# Mutating a nanobody against a Thiotrichales toxin

The target is a toxin from Thiotrichales bacteria, or possibly one domain of it. The site is a largely helical surface, bordered by a strand, that mixes hydrophobic and charged side chains.

Target sequence: MPQYSLSPLALEDIKDIWRYGAATWGLVKTEQYGEKLLDAFDFLAENPNAGQPIDHIRVGYKRHSVGSHLIFYRLGMFACVEVIRILHQSMDSERHLQDR

Starting nanobody: EVQLVESGGGLVQAGDSLRLSCTASGRNLRLYITAWFRQAPGKEREFVSVILALDGSTDYADSVRGRFSISADSAKNTVYLQMNSLKPEDTAVYYCAVQPPYDDGPPPDPSNYDHWGQGTQVTVSS

Modelled complex:
């Protein structure tokens, strides 16, 4: 079982990344990239305060860079890392994280 | 090189339990949908159970629901099938298989799986 949780949107973000990579660079490179993402999730689970705070966008959220993507997460119950979104670094994170 | 190795099969009596293991190399099972299938002599390959290790979601064929349990140990890159209350009709070669998680194909369809293990024999005598 993972030592972190993925939101439904984060799970879809991962599937989109995998689908795009497989179509664009092939399965081998996509698997290598996917492993970087998994390593980053494990790293954040062990080091939940390592990300950059982005409280000015969403109170309590942090972000962490991996490859061409940013992992947006928060600390949930019992300091568990909750991965909220995984967005390409070129995306406007304020627009994609705007929920009230 | 991607390899899936099943183990844990054997000969048991009806009512006994067995735990099967599927250990992968060359592929991180946390990124994949992993399933167990089984095939009895002269029959079509039959779906047994599936797990997506990434979020822990699972499903089972009706014939095994409540008796079998699928789980993953990411540290060992291994998926397990715990088989309880075994019946003679569970006798089969059990295979593990993987597919990418982005495919919308139904998990029970064996044609959606791109890599298969060699299988492990489970025999349940009455």
């Amino acid at each position: 079982m993972p030592q972190y949780s993925l939101s439904p949107l984060a799970l879809e973000d991962i599937k989109d990344i995998w689908r795009y990579g497989a179509a664009t660079w092939g399965l081998v490179k996509t698997e290598q990239y996917g492993e970087k993402l998994l390593d980053a999730f494990d790293f954040l689970a062990e080091n939940p305060n390592a990300g950059q705070p982005i409280d000015h966008i969403r109170v309590g959220y942090k972000r962490h860079s991996v490859g061409s993507h940013l992992i947006f997460y928060r600390l949930g119950m019992f300091a568990c890392v909750e991965v909220i979104r995984i967005l390409h670094q070129s995306m406007d994170s304020e627009r994609h994280l705007q929920d009230r | 090189e991607v390899q899936l190795v099943e183990s844990g099969g054997g000969l048991v009596q009806a009512g006994d339990s067995l735990r099967l293991s599927c250990t992968a190399s060359g592929r991180n099972l946390r990124l994949y949908i992993t399933a167990w299938f089984r095939q009895a002599p002269g029959k079509e390959r039959e779906f047994v159970s599936v797990i997506l290790a990434l979020d822990g979601s699972t499903d089972y064929a009706d014939s095994v629901r409540g008796r079998f349990s699928i789980s993953a140990d990411s540290a060992k890159n291994t998926v397990y099938l715990q088989m309880n209350s075994l019946k003679p009709e569970d006798t089969a070669v059990y295979y593990c298989a993987v597919q990418p998680p982005y495919d919308d194909g139904p998990p029970p369809d064996p044609s959606n799986y791109d890599h298969w293990g060699q299988g492990t024999q489970v025999t349940v005598s009455s």

Numbering is sequential along each chain and follows no antibody scheme. The binder's CDR1 loop lies along the target from Glu31 to Asp42, CDR2 meets target Leu6, Leu11 and Ile14, and both CDR1 and CDR3 touch target Trp18. All structures and outcomes here are computed predictions, untested by experiment.

## Trial 1: arginine 30 to lysine, leucine 31 to tyrosine, proline 100 to tyrosine

Binder Arg30 hydrogen-bonds to target Tyr4, touches Leu38 and pairs with Asp42. Binder Leu31 nestles among target Trp18, Gly34, Glu35 and Leu38, and binder Pro100 also meets Trp18. With the mutations, predicted binding deteriorates sharply relative to the start. No reliable pose emerges, and no single mutation can be blamed.

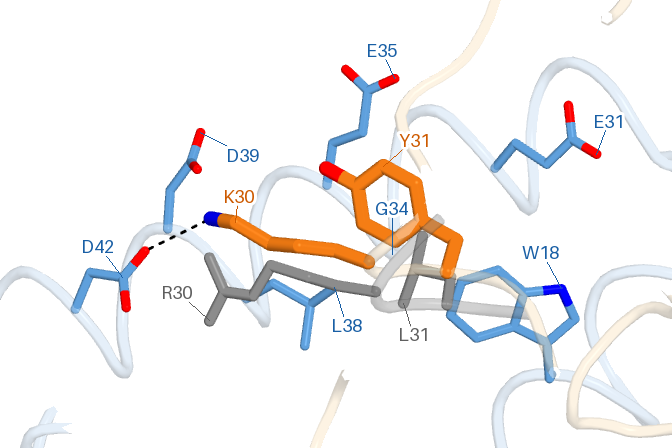
Leucine 31 to tyrosine and arginine 30 to lysine (old gray, new orange), with target residues including Trp18, Leu38 and Asp42 in blue. Only one of the repeated predictions is pictured each time, with dashes for its possible hydrogen bonds; only those that persist from model to model count as bonds in the text.

## Trial 2: leucine 31 to phenylalanine

Binder Leu31, lodged between target Trp18 and Leu38, now changes alone. Against the start, the variant loses on predicted affinity. Its placement is uncertain, but an aromatic ring may be too bulky here, which would also fit trial 1.

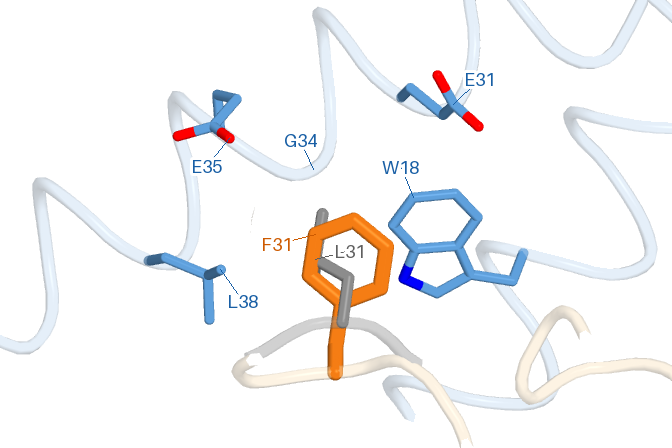
Leucine 31 to phenylalanine, with target Trp18, Gly34 and Leu38.

## Trial 3: glycine 26 to serine

Binder Gly26 only grazes target Glu31. Calculations indicate that serine is roughly neutral toward complex formation, so it is not kept. It remains just as peripheral, although binder Tyr32 loses contact with target Trp18.

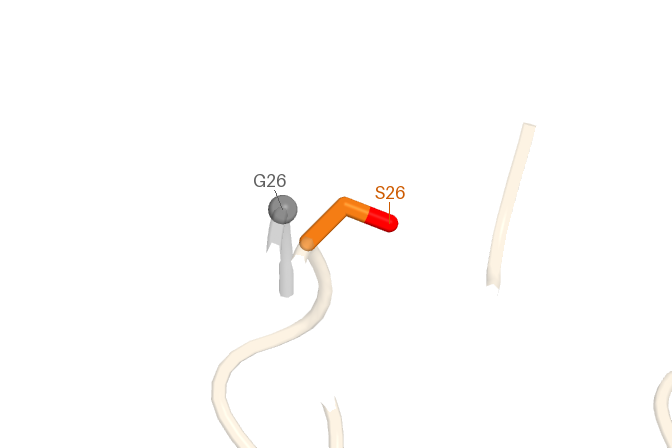
Glycine 26 to serine, with no target residue close enough to draw.

## Trial 4: asparagine 28 to phenylalanine

Binder Asn28 lightly brushes target Glu35 and Leu38. Phenylalanine is predicted to make the starting nanobody bind worse. There is no dependable pose to interpret, though a nonpolar ring may suit this acidic neighborhood poorly.

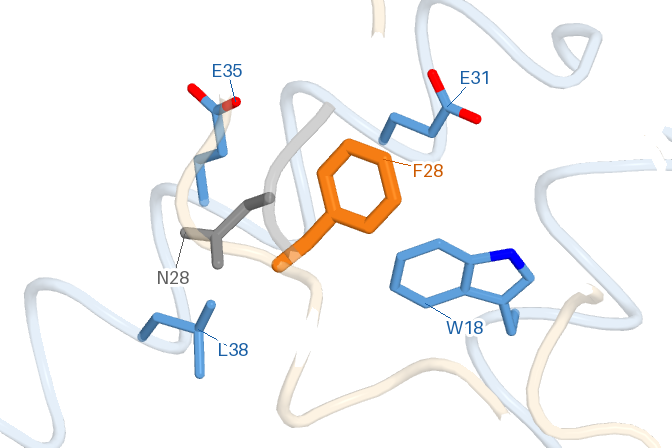
Asparagine 28 to phenylalanine, with target Trp18, Glu31, Glu35 and Leu38.

## Trial 5: asparagine 28 to lysine, proline 101 to phenylalanine, proline 110 to glutamate

In the binder, Asn28 skims target Glu35 and Leu38, Pro101 rests on target Trp18, and Pro110 makes no lasting contact. Together the mutations are a predicted improvement, giving a new best design so far.

Binder Lys28 lies against target Glu35 and Leu38, with a backbone hydrogen bond to Glu35 and a salt bridge to Asp39. Binder Phe101 covers target Ile14, Lys15 and Trp18, while binder Glu110 stays unengaged. Charge pairing and broader packing may both help, but their effects are not separated.

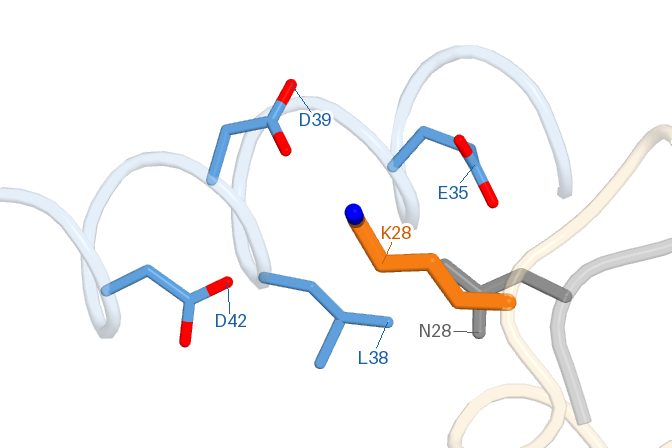
Asparagine 28 to lysine, with target Glu35, Leu38, Asp39 and Asp42.

## Trial 6: lysine 28 to glycine, phenylalanine 101 to leucine, tyrosine 102 to phenylalanine

Binder Lys28 and Phe101 make the contacts just described. Binder Tyr102 touches target Trp18, Arg19, Ala22 and Leu27, with a backbone hydrogen bond to Arg19. Relative to the best design so far, predicted binding deteriorates greatly.

Gly28 loses the bridge to target Asp39, Leu101 reaches only target Lys15, and Phe102 gives up packing against target Arg19 and Ala22. These combined losses probably outweigh polar contacts gained elsewhere.

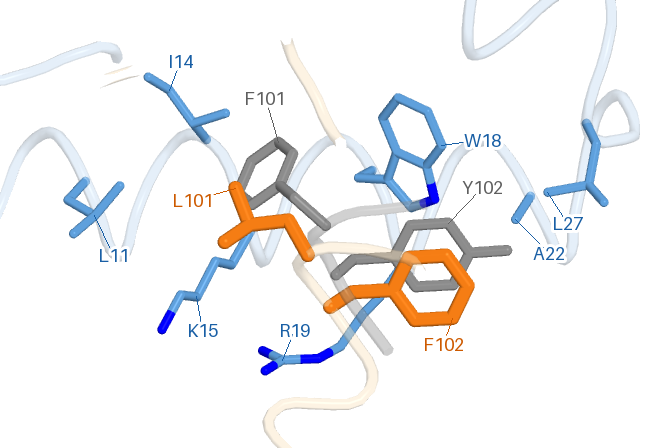
Tyrosine 102 to phenylalanine and phenylalanine 101 to leucine, with target Lys15, Trp18 and Arg19.

## Trial 7: isoleucine 33 to threonine

Binder Ile33 has no persistent target partner. The threonine variant roughly ties with the best design so far on predicted affinity and is set aside. Threonine finds no partner either, which likely explains the tolerance.

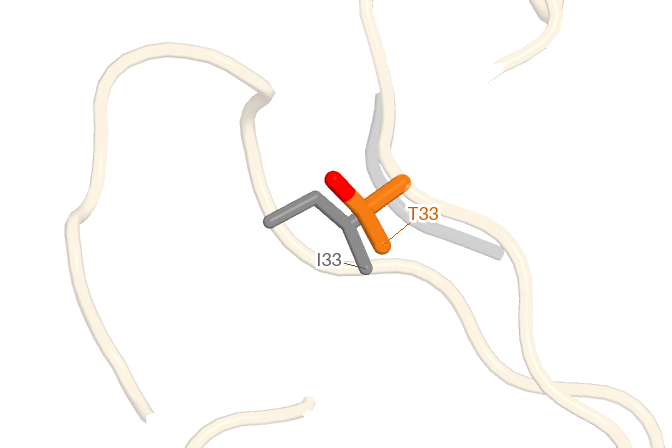
Isoleucine 33 to threonine, with no target residue within drawing range.

## Trial 8: tyrosine 32 to phenylalanine

Binder Tyr32 leans on target Glu31 and hydrogen-bonds to it. Calculations indicate that phenylalanine disfavors complex formation. These contacts vanish, as does the backbone hydrogen bond between binder Lys28 and target Glu35. Since only the hydroxyl is removed, that group probably anchors the ring.

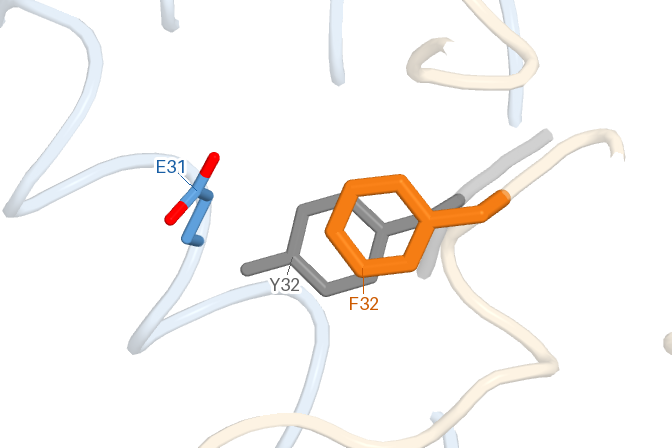
Tyrosine 32 to phenylalanine, with target Glu31.

## Trial 9: tyrosine 32 to histidine

Binder Tyr32, the hydrogen-bond partner of target Glu31, now becomes a smaller polar ring. The nanobody is expected to bind far worse. His32 scarcely reaches target Glu31, and binder Lys28 loses its hydrogen bond, its salt bridge and its contact with target Leu38. Histidine may be too short to hold the loop in place.

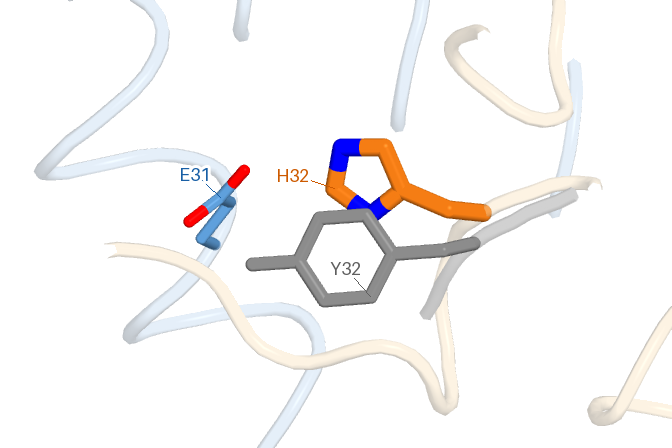
Tyrosine 32 to histidine, with target Glu31.

## Trial 10: leucine 54 to isoleucine, aspartate 104 to serine, aspartate 114 to histidine

In the binder, Leu54 sits against target Leu6, Leu11 and Ile14, Asp104 pairs with target Arg19, and Asp114 has no stable contact. The combination is a predicted setback.

Ile54 touches target Leu6 and Leu38 instead, Ser104 cannot form the salt bridge, and binder Tyr102 loses packing against target Arg19 and Ala22. Altered branching, lost charge or both could be responsible.

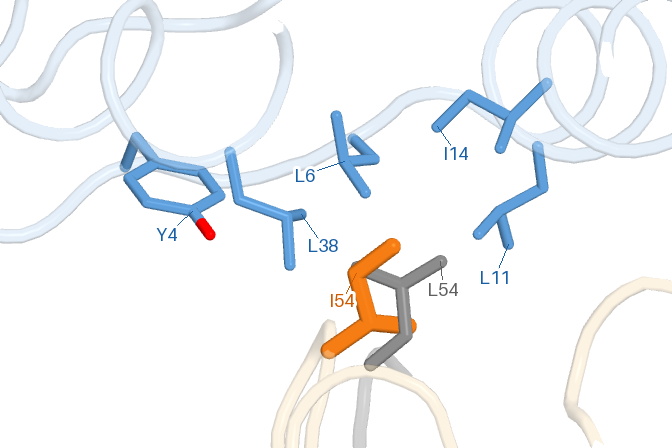
Leucine 54 to isoleucine, with target Leu6, Leu11, Ile14 and Leu38.

## Trial 11: proline 107 to tyrosine

Binder Pro107, in CDR3, makes no sustained target contact. With tyrosine, predicted binding improves over the trial 5 design, and this variant becomes the best design so far.

Tyr107 makes no sustained contact either, but binder Arg27 gains a salt bridge to target Glu35, and binder Tyr102 reaches target Lys15. The benefit seems indirect, perhaps because replacing proline lets the loop settle differently.

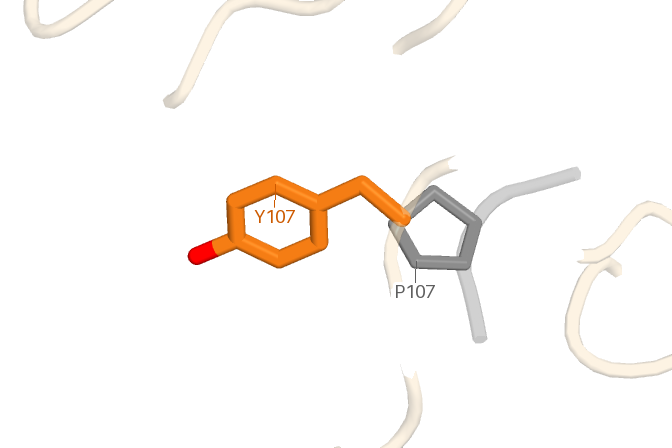
Proline 107 to tyrosine, with no target residue near enough to show.

## Trial 12: glutamine 99 to arginine

Binder Gln99, early in CDR3, lacks a regular target partner. Against the best design so far, the arginine variant loses heavily on predicted affinity. Arg99 gains no partner, while binder Arg27, Lys28 and Leu31 all lose interactions with target Glu35. The longer, charged side chain may disturb CDR1.

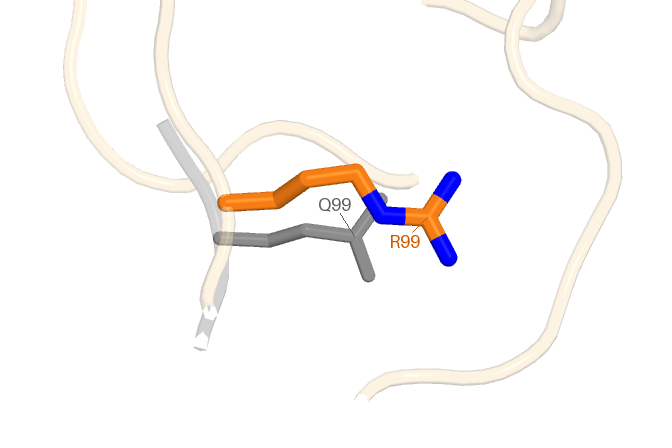
Glutamine 99 to arginine, with no target residue close enough to draw.

## Trial 13: tyrosine 32 to phenylalanine

With Tyr107 now present, binder Tyr32 still hydrogen-bonds to target Glu31. Calculations indicate that phenylalanine disfavors complex formation here too. Phe32 disengages, and binder Arg27 and Lys28 lose polar links to target Glu35, supporting an anchoring role for the hydroxyl.

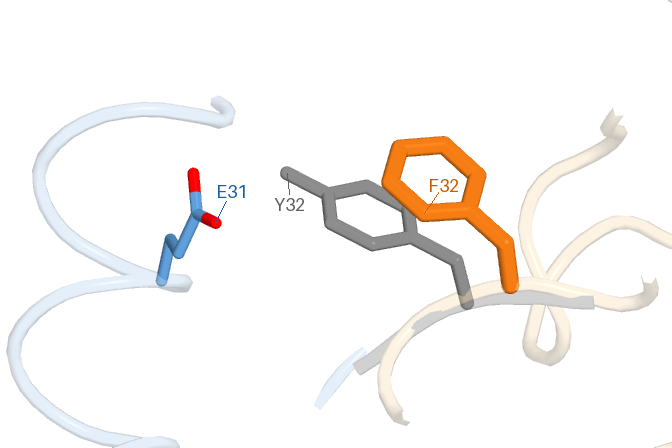
Tyrosine 32 to phenylalanine, beside target Glu31.

## Trial 14: leucine 52 to methionine

Binder Leu52, in CDR2, does not consistently touch the target. With methionine the nanobody is predicted to bind much as before, so leucine stays. Met52 is equally unengaged. The bridge from binder Arg27 to target Glu35 disappears, suggesting that it is dispensable.

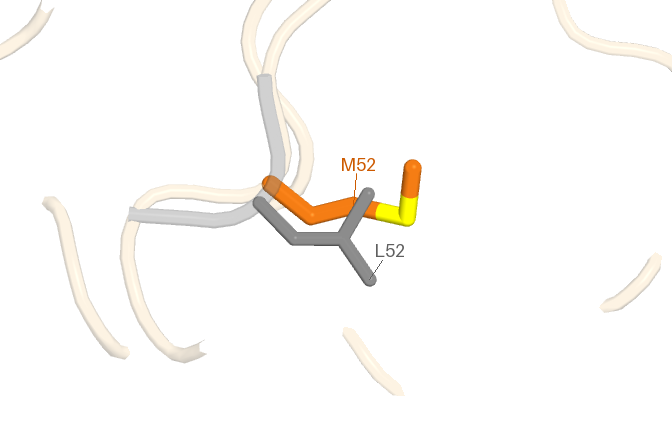
Leucine 52 to methionine, with no target residue within drawing range.

## Trial 15: aspartate 55 to glutamate

Binder Asp55 rests against target Leu11. The mutation is computed to be about neutral and is not carried forward. Glu55 keeps that contact and adds a salt bridge to target Lys15, whose value may be offset by the cost of shedding water and ordering flexible side chains.

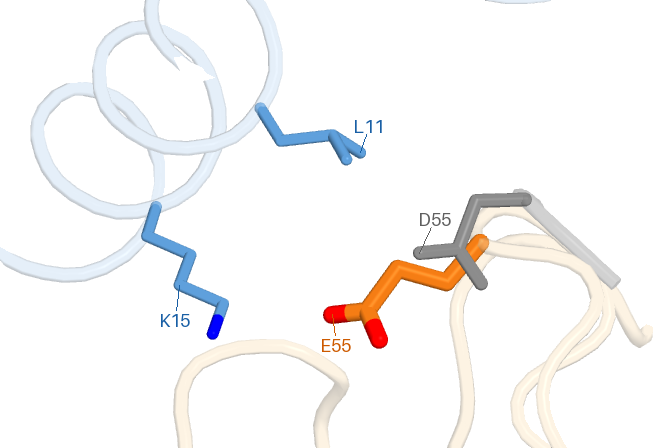
Aspartate 55 to glutamate, with target Leu11 and Lys15.

## Trial 16: tyrosine 102 to leucine

Binder Tyr102 spans target Lys15, Trp18, Arg19 and Ala22. With leucine, predicted binding deteriorates relative to the best design so far. Leu102 retains only target Lys15 and Trp18, and the backbone hydrogen bond to target Arg19 is gone. A long aromatic side chain probably covers this helix better.

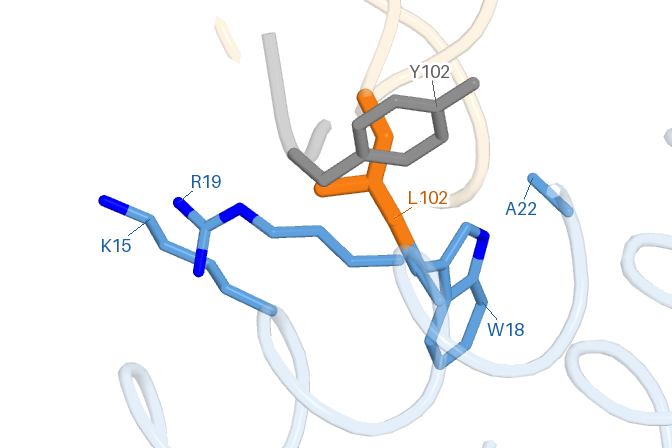
Tyrosine 102 to leucine, with target Lys15, Trp18, Arg19 and Ala22.

## Trial 17: phenylalanine 101 to tyrosine

In the best design so far, binder Phe101 contacts target Leu11, Ile14 and Lys15. The tyrosine variant wins on predicted affinity and is kept. Tyr101 lies against target Lys15 and Trp18. Its hydroxyl may steer the ring toward the tryptophan, though no new hydrogen bond explains the gain.

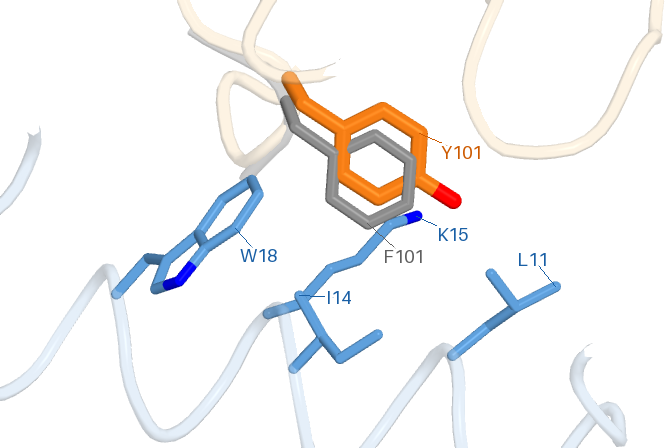
Phenylalanine 101 to tyrosine, with target Leu11, Ile14, Lys15 and Trp18.

## The resulting design and the target's preferences

The overall best design comes from trial 17. It differs from the start by Lys28, Tyr101, Tyr107 and Glu110, and is predicted to bind far better, through a confidently modelled interface.

Final nanobody: EVQLVESGGGLVQAGDSLRLSCTASGRKLRLYITAWFRQAPGKEREFVSVILALDGSTDYADSVRGRFSISADSAKNTVYLQMNSLKPEDTAVYYCAVQPYYDDGPYPDESNYDHWGQGTQVTVSS

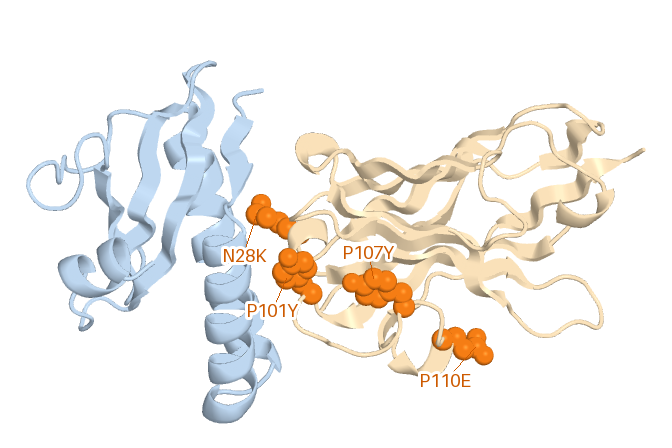
The final complex, with the target pale blue, the binder pale orange and side chains that differ from the start as orange spheres.

In CDR1, the predictions favor positive side chains facing the acidic helix: binder Arg27, Lys28 and Arg30 pair with target Glu31, Asp39 and Asp42, respectively, although their individual contributions are not isolated. They also favor leucine at binder position 31 and a hydrogen-bonding tyrosine at 32.

In CDR2, the favored design keeps Leu54 on the target's hydrophobic patch. In CDR3, it places Tyr101 and Tyr102 over target Lys15 and Trp18 and pairs Asp104 with target Arg19, while binder Tyr107 appears to help indirectly.

On the binder, the predictions argue against phenylalanine at 28 or 31, phenylalanine or histidine at 32, leucine at 102, and arginine at 99, even though that position has no lasting contact with the target.